Nanobody design against a cupin 2 barrel domain protein

The target is a Cupin 2 conserved barrel domain protein from Pseudomonadota, and the sequence used may be a single domain of it. The binder is a nanobody (VHH).

Target sequence: MALPHVAPGEITRLEPLGERLTDTVSTALFKAAQLEVVRLVLPRGHTMREHRVQCEITLQCMEGALDLTVDGRTQRMQAGDLVYLAAGQPHALAAVQDTSLLLTICLLPAA

Starting nanobody: QVQLQESGGGLVQPGGSLRLSCAASGTEKRPVFMGWYRQAPGKERELVASITTHGWAEYAESVEGRFTISRDNVKNTLYLQMNSLKPEDTAMYYCRDHDNESWGQGTQVTVSS

In silico complex, binder last:
Amino acid sequence: MALPHVAPGEITRLEPLGERLTDTVSTALFKAAQLEVVRLVLPRGHTMREHRVQCEITLQCMEGALDLTVDGRTQRMQAGDLVYLAAGQPHALAAVQDTSLLLTICLLPAA
Amino acid sequence: QVQLQESGGGLVQPGGSLRLSCAASGTEKRPVFMGWYRQAPGKERELVASITTHGWAEYAESVEGRFTISRDNVKNTLYLQMNSLKPEDTAMYYCRDHDNESWGQGTQVTVSS
Repeated sequence: MALPHVAPGEITRLEPLGERLTDTVSTALFKAAQLEVVRLVLPRGHTMREHRVQCEITLQCMEGALDLTVDGRTQRMQAGDLVYLAAGQPHALAAVQDTSLLLTICLLPAA
Repeated sequence: QVQLQESGGGLVQPGGSLRLSCAASGTEKRPVFMGWYRQAPGKERELVASITTHGWAEYAESVEGRFTISRDNVKNTLYLQMNSLKPEDTAMYYCRDHDNESWGQGTQVTVSS
């Protein structure tokens, strides 16, 4: 069963959620053969524990603010900030405000 | 059509542990986002934790450090390990497939002496 996602060539407008953020869940916008794009929604106080994935990723803060911990060092991200994380790089997130992020994941086919 | 089957609820003493399971069937592609929700009597259904196929797990502040969400992408099964349970955790727990907007029927967790 295929998931209902944004089709190739279809424009999806991604605006800050504002007051709707706490009533919105994180969802995939699409998953293709080599790319997956997700809108992550982290209300204030929500966290993503430290983990690692074997995919290169980017995180773009669309609204709000979060603390990003990479290799034991914590830095604040705000709206407009973008970070690249290499495959296998451990990272953790903690939302300090109601925050939404655009997560892009590079999917590599198995060798 | 995705079908979700929850299990693992029950009665447990404060400080105890339970492990919830949710088997997903009826799809050839794995859902990207799945989550556990709970609804206590007289309250709105709230997110407890969610997780992607890649292991990004989100937790509500009220359960951080006590609950752990996980999934088996091969079996297409979602889990919630609940430790250090409190009476406030008493609720019907629902599995949700965010991508197909599908819900399970729920499993009751009751924490009392």

The site combines strand residues of the target, including Lys31, Glu36, Leu40, Thr47, Met48 and Ile105, with loop residues such as Val25, Ser26, Arg49 and His51. All structures and outcomes here are a model's predictions, not laboratory measurements.

Numbering is sequential along each chain and follows no antibody scheme. Changes are always in the binder, and each variant is made from and compared with the reference, meaning the best design so far.

1. Trp56 to Phe, in CDR2. The starting design has no reliably modelled pose, so no contacts can be assigned to the tryptophan. Our model suggests that the change enhances recognition of the target. Phe56 sits among target Met48, His51, Val53, Ile57, Leu103 and Ile105. This pocket is mostly nonpolar, and a phenyl ring probably fits it more readily than the larger indole. The variant becomes the reference.

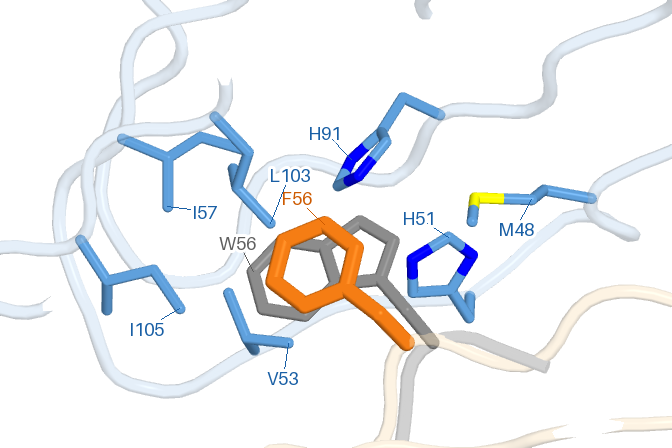
Trp56 to Phe near target Met48, His51, Val53, Ile57, Leu103 and Ile105, with the old side chain gray, the new one orange and target residues blue. Only one of the repeated predictions is pictured each time, with dashes for its possible hydrogen bonds; the description keeps to bonds found in a majority of the models.

2. Glu58 to Ile, in CDR2. The glutamate lies against target Leu42 and Met48 and hydrogen bonds to His46. Against the reference, the change is predicted to make a far better binder. Ile58 gives up the hydrogen bond and rests on target Leu40 and Leu42. A carboxylate is costly to shield from water, so a hydrocarbon side chain likely suits these leucines much better. Ile58 is carried forward.

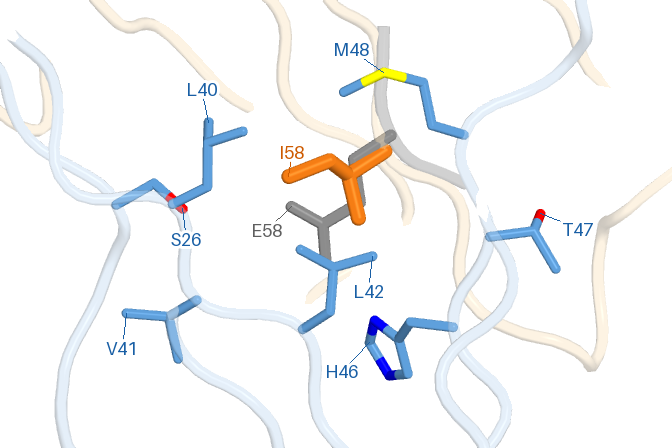
Glu58 to Ile, with target Leu40, Leu42, His46 and Met48.

3. Asn100 to Ser, in CDR3. The asparagine only grazes target Ala2. Carrying this change, the nanobody is expected to bind much like the reference. Ser100 has no lasting contact with the target, which suggests that the position contributes little with either small polar residue. The reference keeps Asn100.

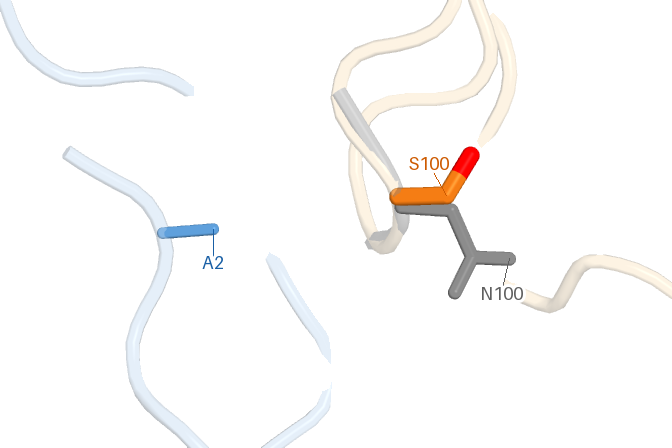
Asn100 to Ser, with target Ala2.

4. Tyr59 to Thr in CDR2, and Arg96 to Lys in CDR3. Tyr59 forms a backbone-to-backbone hydrogen bond with target Thr47 and leans on Arg49, while Arg96 brushes target Val25. Relative to the reference, predicted binding deteriorates. Thr59 keeps the backbone bond but loses Arg49, Lys96 still brushes Val25, and binder Ile58 gains contact with target His46. These small shifts do not clearly explain the decline, and either change could be responsible. Neither is kept.

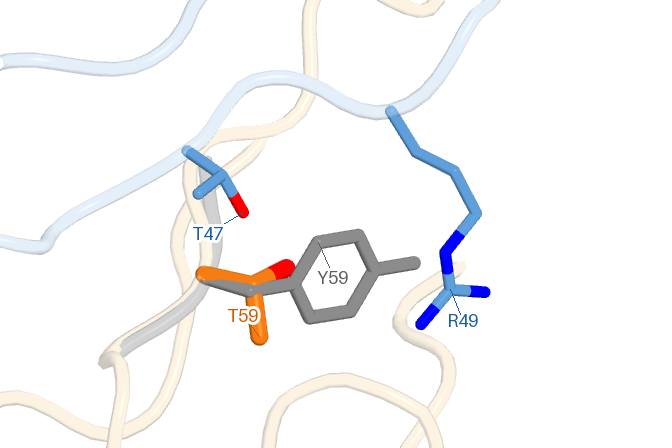
Tyr59 to Thr, with target Thr47 and Arg49.

5. Tyr59 to His, and Asp99 to Lys in CDR3. Tyr59 engages target Thr47 and Arg49 as before, and Asp99 hydrogen bonds to the backbone of target Ala28. In this binder, the pair sharply reduces computed binding. His59 preserves both tyrosine contacts, whereas Lys99 leaves Ala28 to touch and hydrogen bond with target His5. Binder Ile58 picks up target His46, and binder His54 loses target Leu107. The charge reversal and lost backbone bond at 99 are the likelier cause, though that change is not tested alone. Both are discarded.

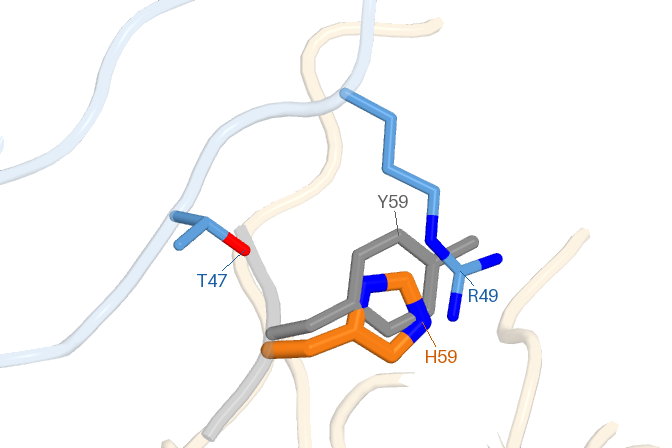
Tyr59 to His, with target Thr47 and Arg49.

6. Thr53 to Ile in CDR2, and Glu101 to Asp in CDR3. Thr53 lightly touches target Lys31 and Glu36, and Glu101 lies against target Met1 and Ala2, hydrogen bonding to their backbone. With these changes, predicted binding moves downward. Ile53 only skims Glu36, and Asp101 makes no persistent contact. Isoleucine offers charged neighbors no polar partner, and aspartate may be too short to reach the target's N-terminus, so both could contribute. The reference stands.

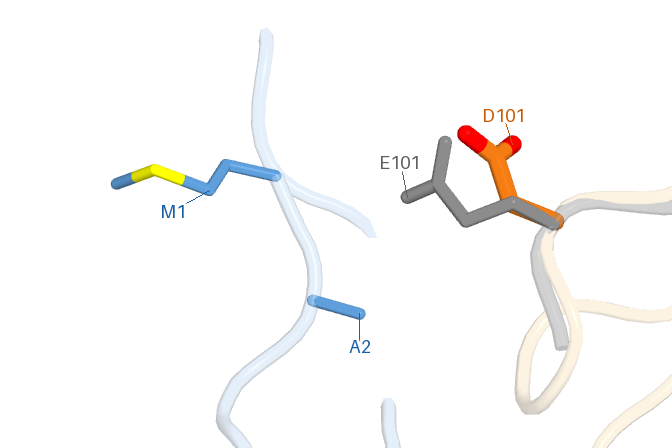
Glu101 to Asp, with target Met1 and Ala2.

7. Phe33 to Val in CDR1, and His54 to Gln in CDR2. Phe33 covers target Ser26, Thr27, Val38 and Leu40, while His54 hydrogen bonds to target Glu36 and rests on Ile105 and Leu107. The model suggests that the pair enhances recognition. Val33 retains only Ser26 and Thr27, Gln54 retains Ile105 and Leu107, and binder Thr53 now supplies a hydrogen bond to Glu36. The smaller residue at 33 may let the loops settle more comfortably, but neither change can be credited separately. Both enter the reference.

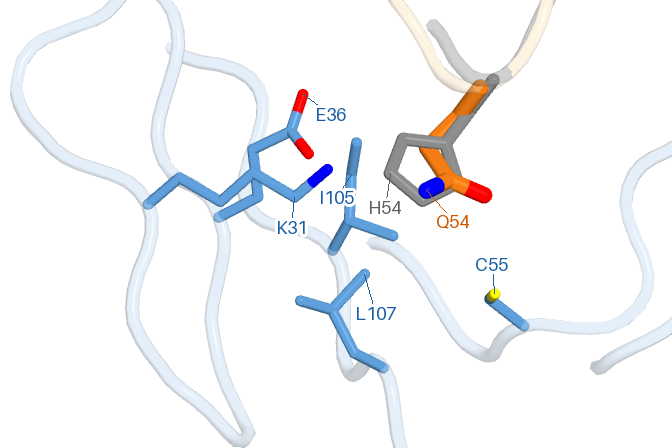
His54 to Gln, with target Lys31, Glu36, Ile105 and Leu107.

8. Val32 to Leu in CDR1, and Thr53 to Asp. Val32 sits against target Ala28 and Lys31, and in the current reference Thr53 hydrogen bonds to target Lys31 and Glu36. The two changes are predicted to give a better binder. Leu32 has the same partners as the valine. Asp53 forms a salt bridge with Lys31, although it also comes close to the like-charged Glu36. The attraction plausibly outweighs the repulsion, but this variant alone cannot separate the two changes. Both are carried forward.

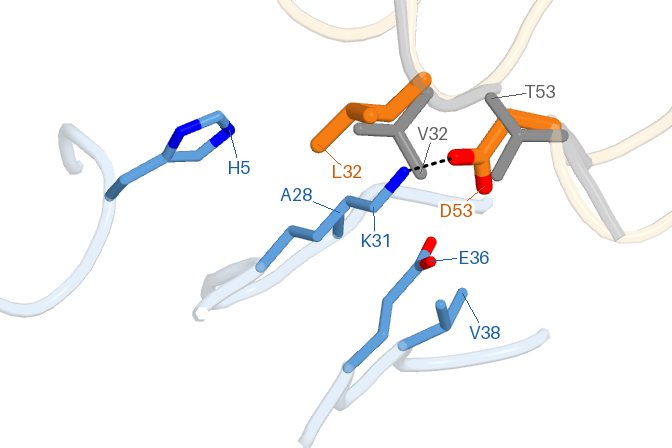
Val32 to Leu and Thr53 to Asp, with target Ala28, Lys31 and Glu36.

9. Phe56 to Trp and Ala57 to Phe, both in CDR2. Phe56 occupies the pocket described in variant 1, and Ala57 makes glancing contact with target Thr47, Met48 and Arg49. Carrying both, the nanobody is expected to bind far worse than the reference. Trp56 shifts toward target Leu40, Leu59, His91 and Leu93, leaving His51, Val53 and Ile105, while Phe57 presses on target Met48, Arg49 and His51. New contacts appear elsewhere, but binder Ile58 loses target Leu40 and binder Thr68 loses its hydrogen bond to target Arg49. Two enlarged neighbors probably push the loop out of position, consistent with the earlier preference for Phe over Trp. Neither is kept.

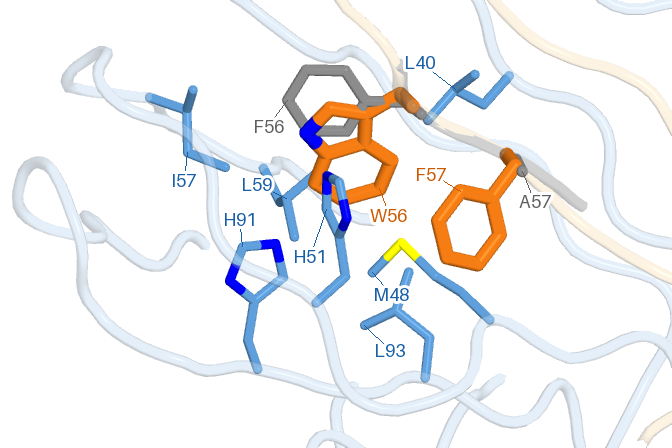
Phe56 to Trp and Ala57 to Phe, with target Leu40, Met48, His51, Ile57, Leu59, His91 and Leu93.

10. Val33 to Ile, and Asp53 to Asn. Val33 rests on target Ser26 and Thr27, and Asp53 pairs with target Lys31 beside Glu36. Relative to the reference, modelled binding weakens. Ile33 keeps the same partners, while Asn53 and binder Gln54 both hydrogen bond to Glu36. The neutral amide removes the repulsion but also the salt bridge, which appears to be a poor trade, although the extra bulk at 33 may share the blame. The reference is unchanged.

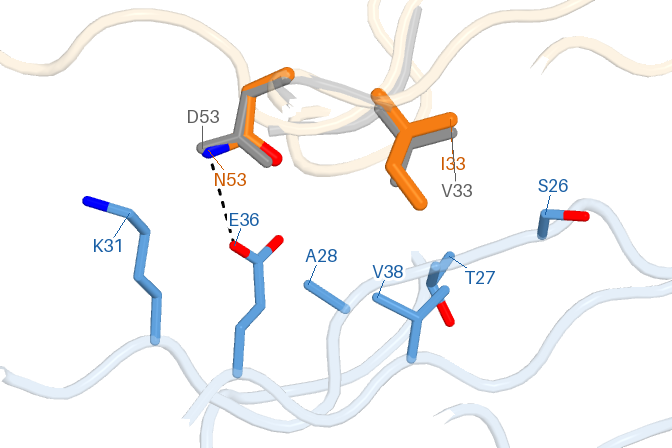
Val33 to Ile and Asp53 to Asn, with target Ser26, Thr27, Lys31 and Glu36.

11. Leu32 to Val. The leucine lies against target Ala28 and Lys31. In this binder, the change does not appreciably alter predicted binding. Val32 touches the same residues. Because this undoes half of variant 8 at no evident cost, that earlier gain can be attributed mainly to Asp53. Leu32 stays in the reference.

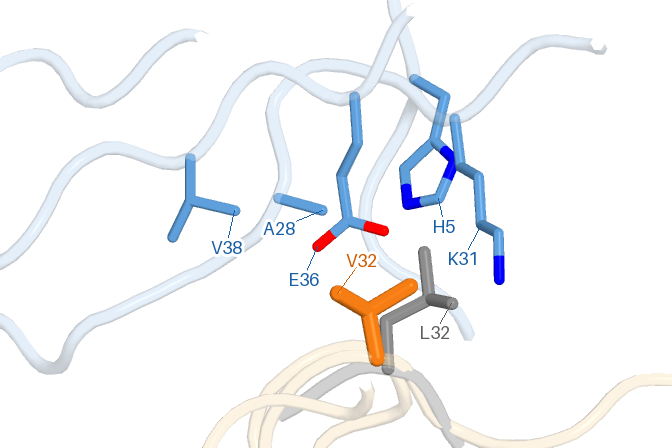
Leu32 to Val, with target Ala28 and Lys31.

12. Tyr59 to Asn. The tyrosine has its backbone bond to target Thr47 and its contact with Arg49. Computed binding moves in no clear direction. Asn59 keeps the bond and loses the Arg49 contact, and binder Arg30 comes near the like-charged target Lys31. The ring thus seems dispensable, so the decline in variant 4 more likely reflects Lys96 or something particular to threonine. Tyr59 is retained.

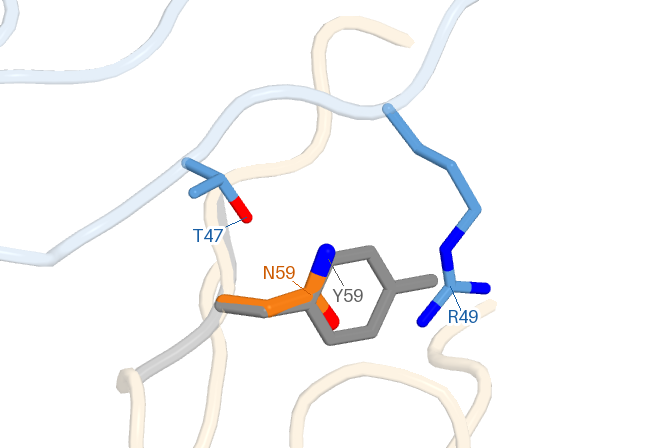
Tyr59 to Asn, with target Thr47 and Arg49.

13. His98 to Asn and Asn100 to Ser, both in CDR3. His98 rests on target Val25 and hydrogen bonds to the backbone of Ser26, while Asn100 has no stable partner. Our model suggests that the pair has little effect on recognition. Asn98 reproduces both histidine contacts, Ser100 stays free, and binder Tyr37 gains contact with target Val25. An amide can apparently stand in for the imidazole in this hydrogen bond. Neither change is adopted.

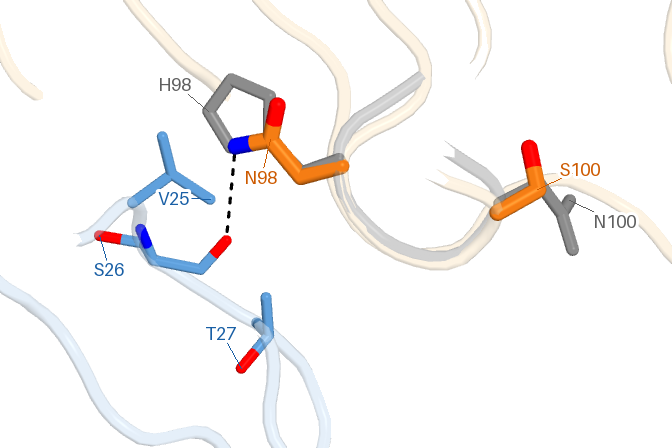
His98 to Asn and Asn100 to Ser, with target Val25, Ser26 and Thr27.

14. Leu32 to Ile, and Tyr59 to His. Leu32 contacts target Ala28 and Lys31, and Tyr59 contacts target Thr47 and Arg49. Against the reference, the changes are predicted to leave an essentially unchanged binder. Both new residues keep those partners, while binder Ile58 and Glu64 add contacts with target Met48 and Arg49, respectively. That His59 is tolerated here strengthens the suspicion against Lys99 in variant 5. The reference stands.

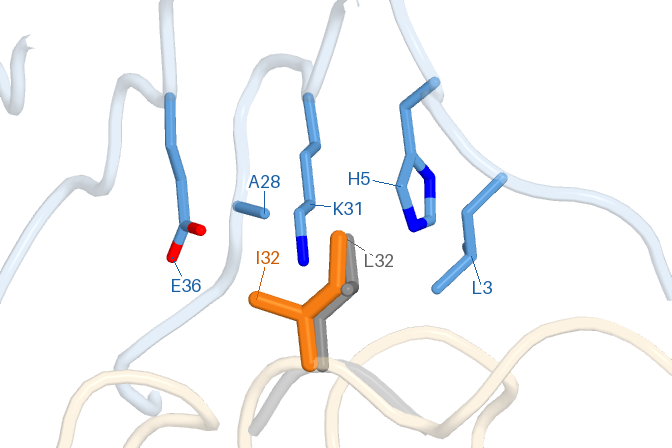
Leu32 to Ile, with target Ala28 and Lys31.

15. Phe56 to Leu, and Arg96 to Trp. Phe56 fills its nonpolar pocket, and Arg96 now rests on target Val25. Carrying these changes, the nanobody is expected to bind far worse. Leu56 no longer reaches target Ile57 or Ile105, and Trp96 hardly meets Val25. Binder His98 turns to target Thr27, which binder Val33 loses, and both His98 and Asp99 lose their hydrogen bonds to the target backbone. An underfilled pocket and a displaced CDR3 could each account for the drop. Both changes are discarded.

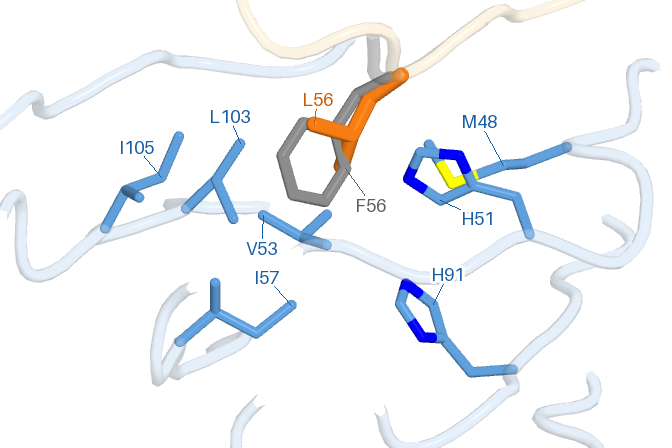
Phe56 to Leu, with target Met48, His51, Val53, Ile57, Leu103 and Ile105.

16. Val33 to Asn, and Glu101 to Ile. Val33 sits on target Ser26 and Thr27, and Glu101 now only brushes target Ala2. Relative to the reference, predicted binding deteriorates. Asn33 keeps the valine's partners, Ile101 spreads over target Met1, Ala2 and Leu3, and binder Asp99 gains target Thr27. The added contacts do not explain the decline, though shielding an amide at 33 without a new hydrogen bond may be costly. Neither is kept.

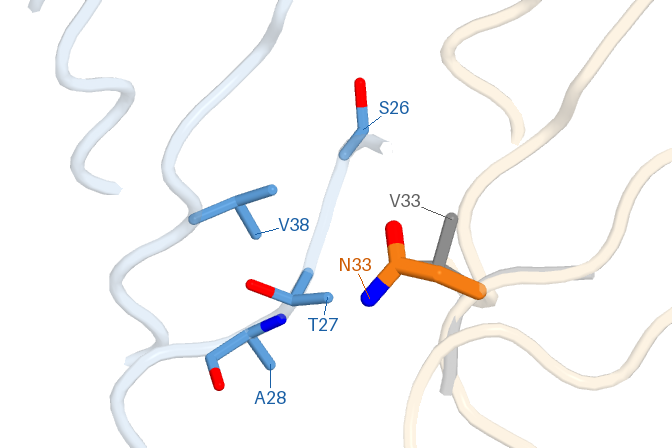
Val33 to Asn, with target Ser26 and Thr27.

The best design overall is variant 8, which differs from the start by Leu32, Val33, Asp53, Gln54, Phe56 and Ile58. It has a confidently modelled interface and is predicted to bind far better than the starting nanobody.

Final sequence: QVQLQESGGGLVQPGGSLRLSCAASGTEKRPLVMGWYRQAPGKERELVASITDQGFAIYAESVEGRFTISRDNVKNTLYLQMNSLKPEDTAMYYCRDHDNESWGQGTQVTVSS

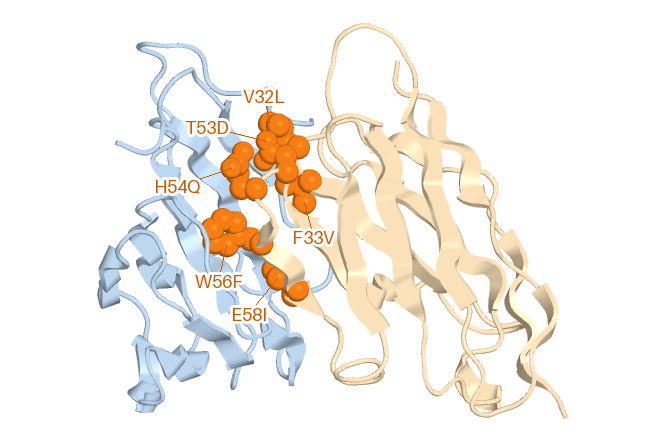
The final complex, with the target pale blue, the binder pale orange and side chains that differ from the start as orange spheres.

The predictions favor an interface centered on CDR2. Binder position 56 does best with phenylalanine in the pocket around target Met48, Ile57, Leu103 and Ile105, position 58 with a nonpolar residue such as isoleucine on target Leu40 and Leu42, and position 53 with aspartate facing target Lys31. The favored design also pairs a compact Val33 with Gln54, which rests on target Ile105 and Leu107.

Around this core, binder His98 and Asp99 hydrogen bond to the backbone of target Ser26 and Ala28, and Arg96 rests on target Val25. The binder's backbone at 59 bonds to target Thr47, while framework Glu64, Phe67 and Thr68 hold target Arg49. There is some freedom to use Val, Leu or Ile at 32, Tyr, His or Asn at 59, His or Asn at 98, and Asn or Ser at 100.

The predictions disfavor tryptophan at 56 and glutamate at 58. On the weaker evidence of paired changes, they also argue against leucine at 56, bulk at 57, losing the charge at 53, lysine at 99, and replacing Val33, Arg96 or Glu101.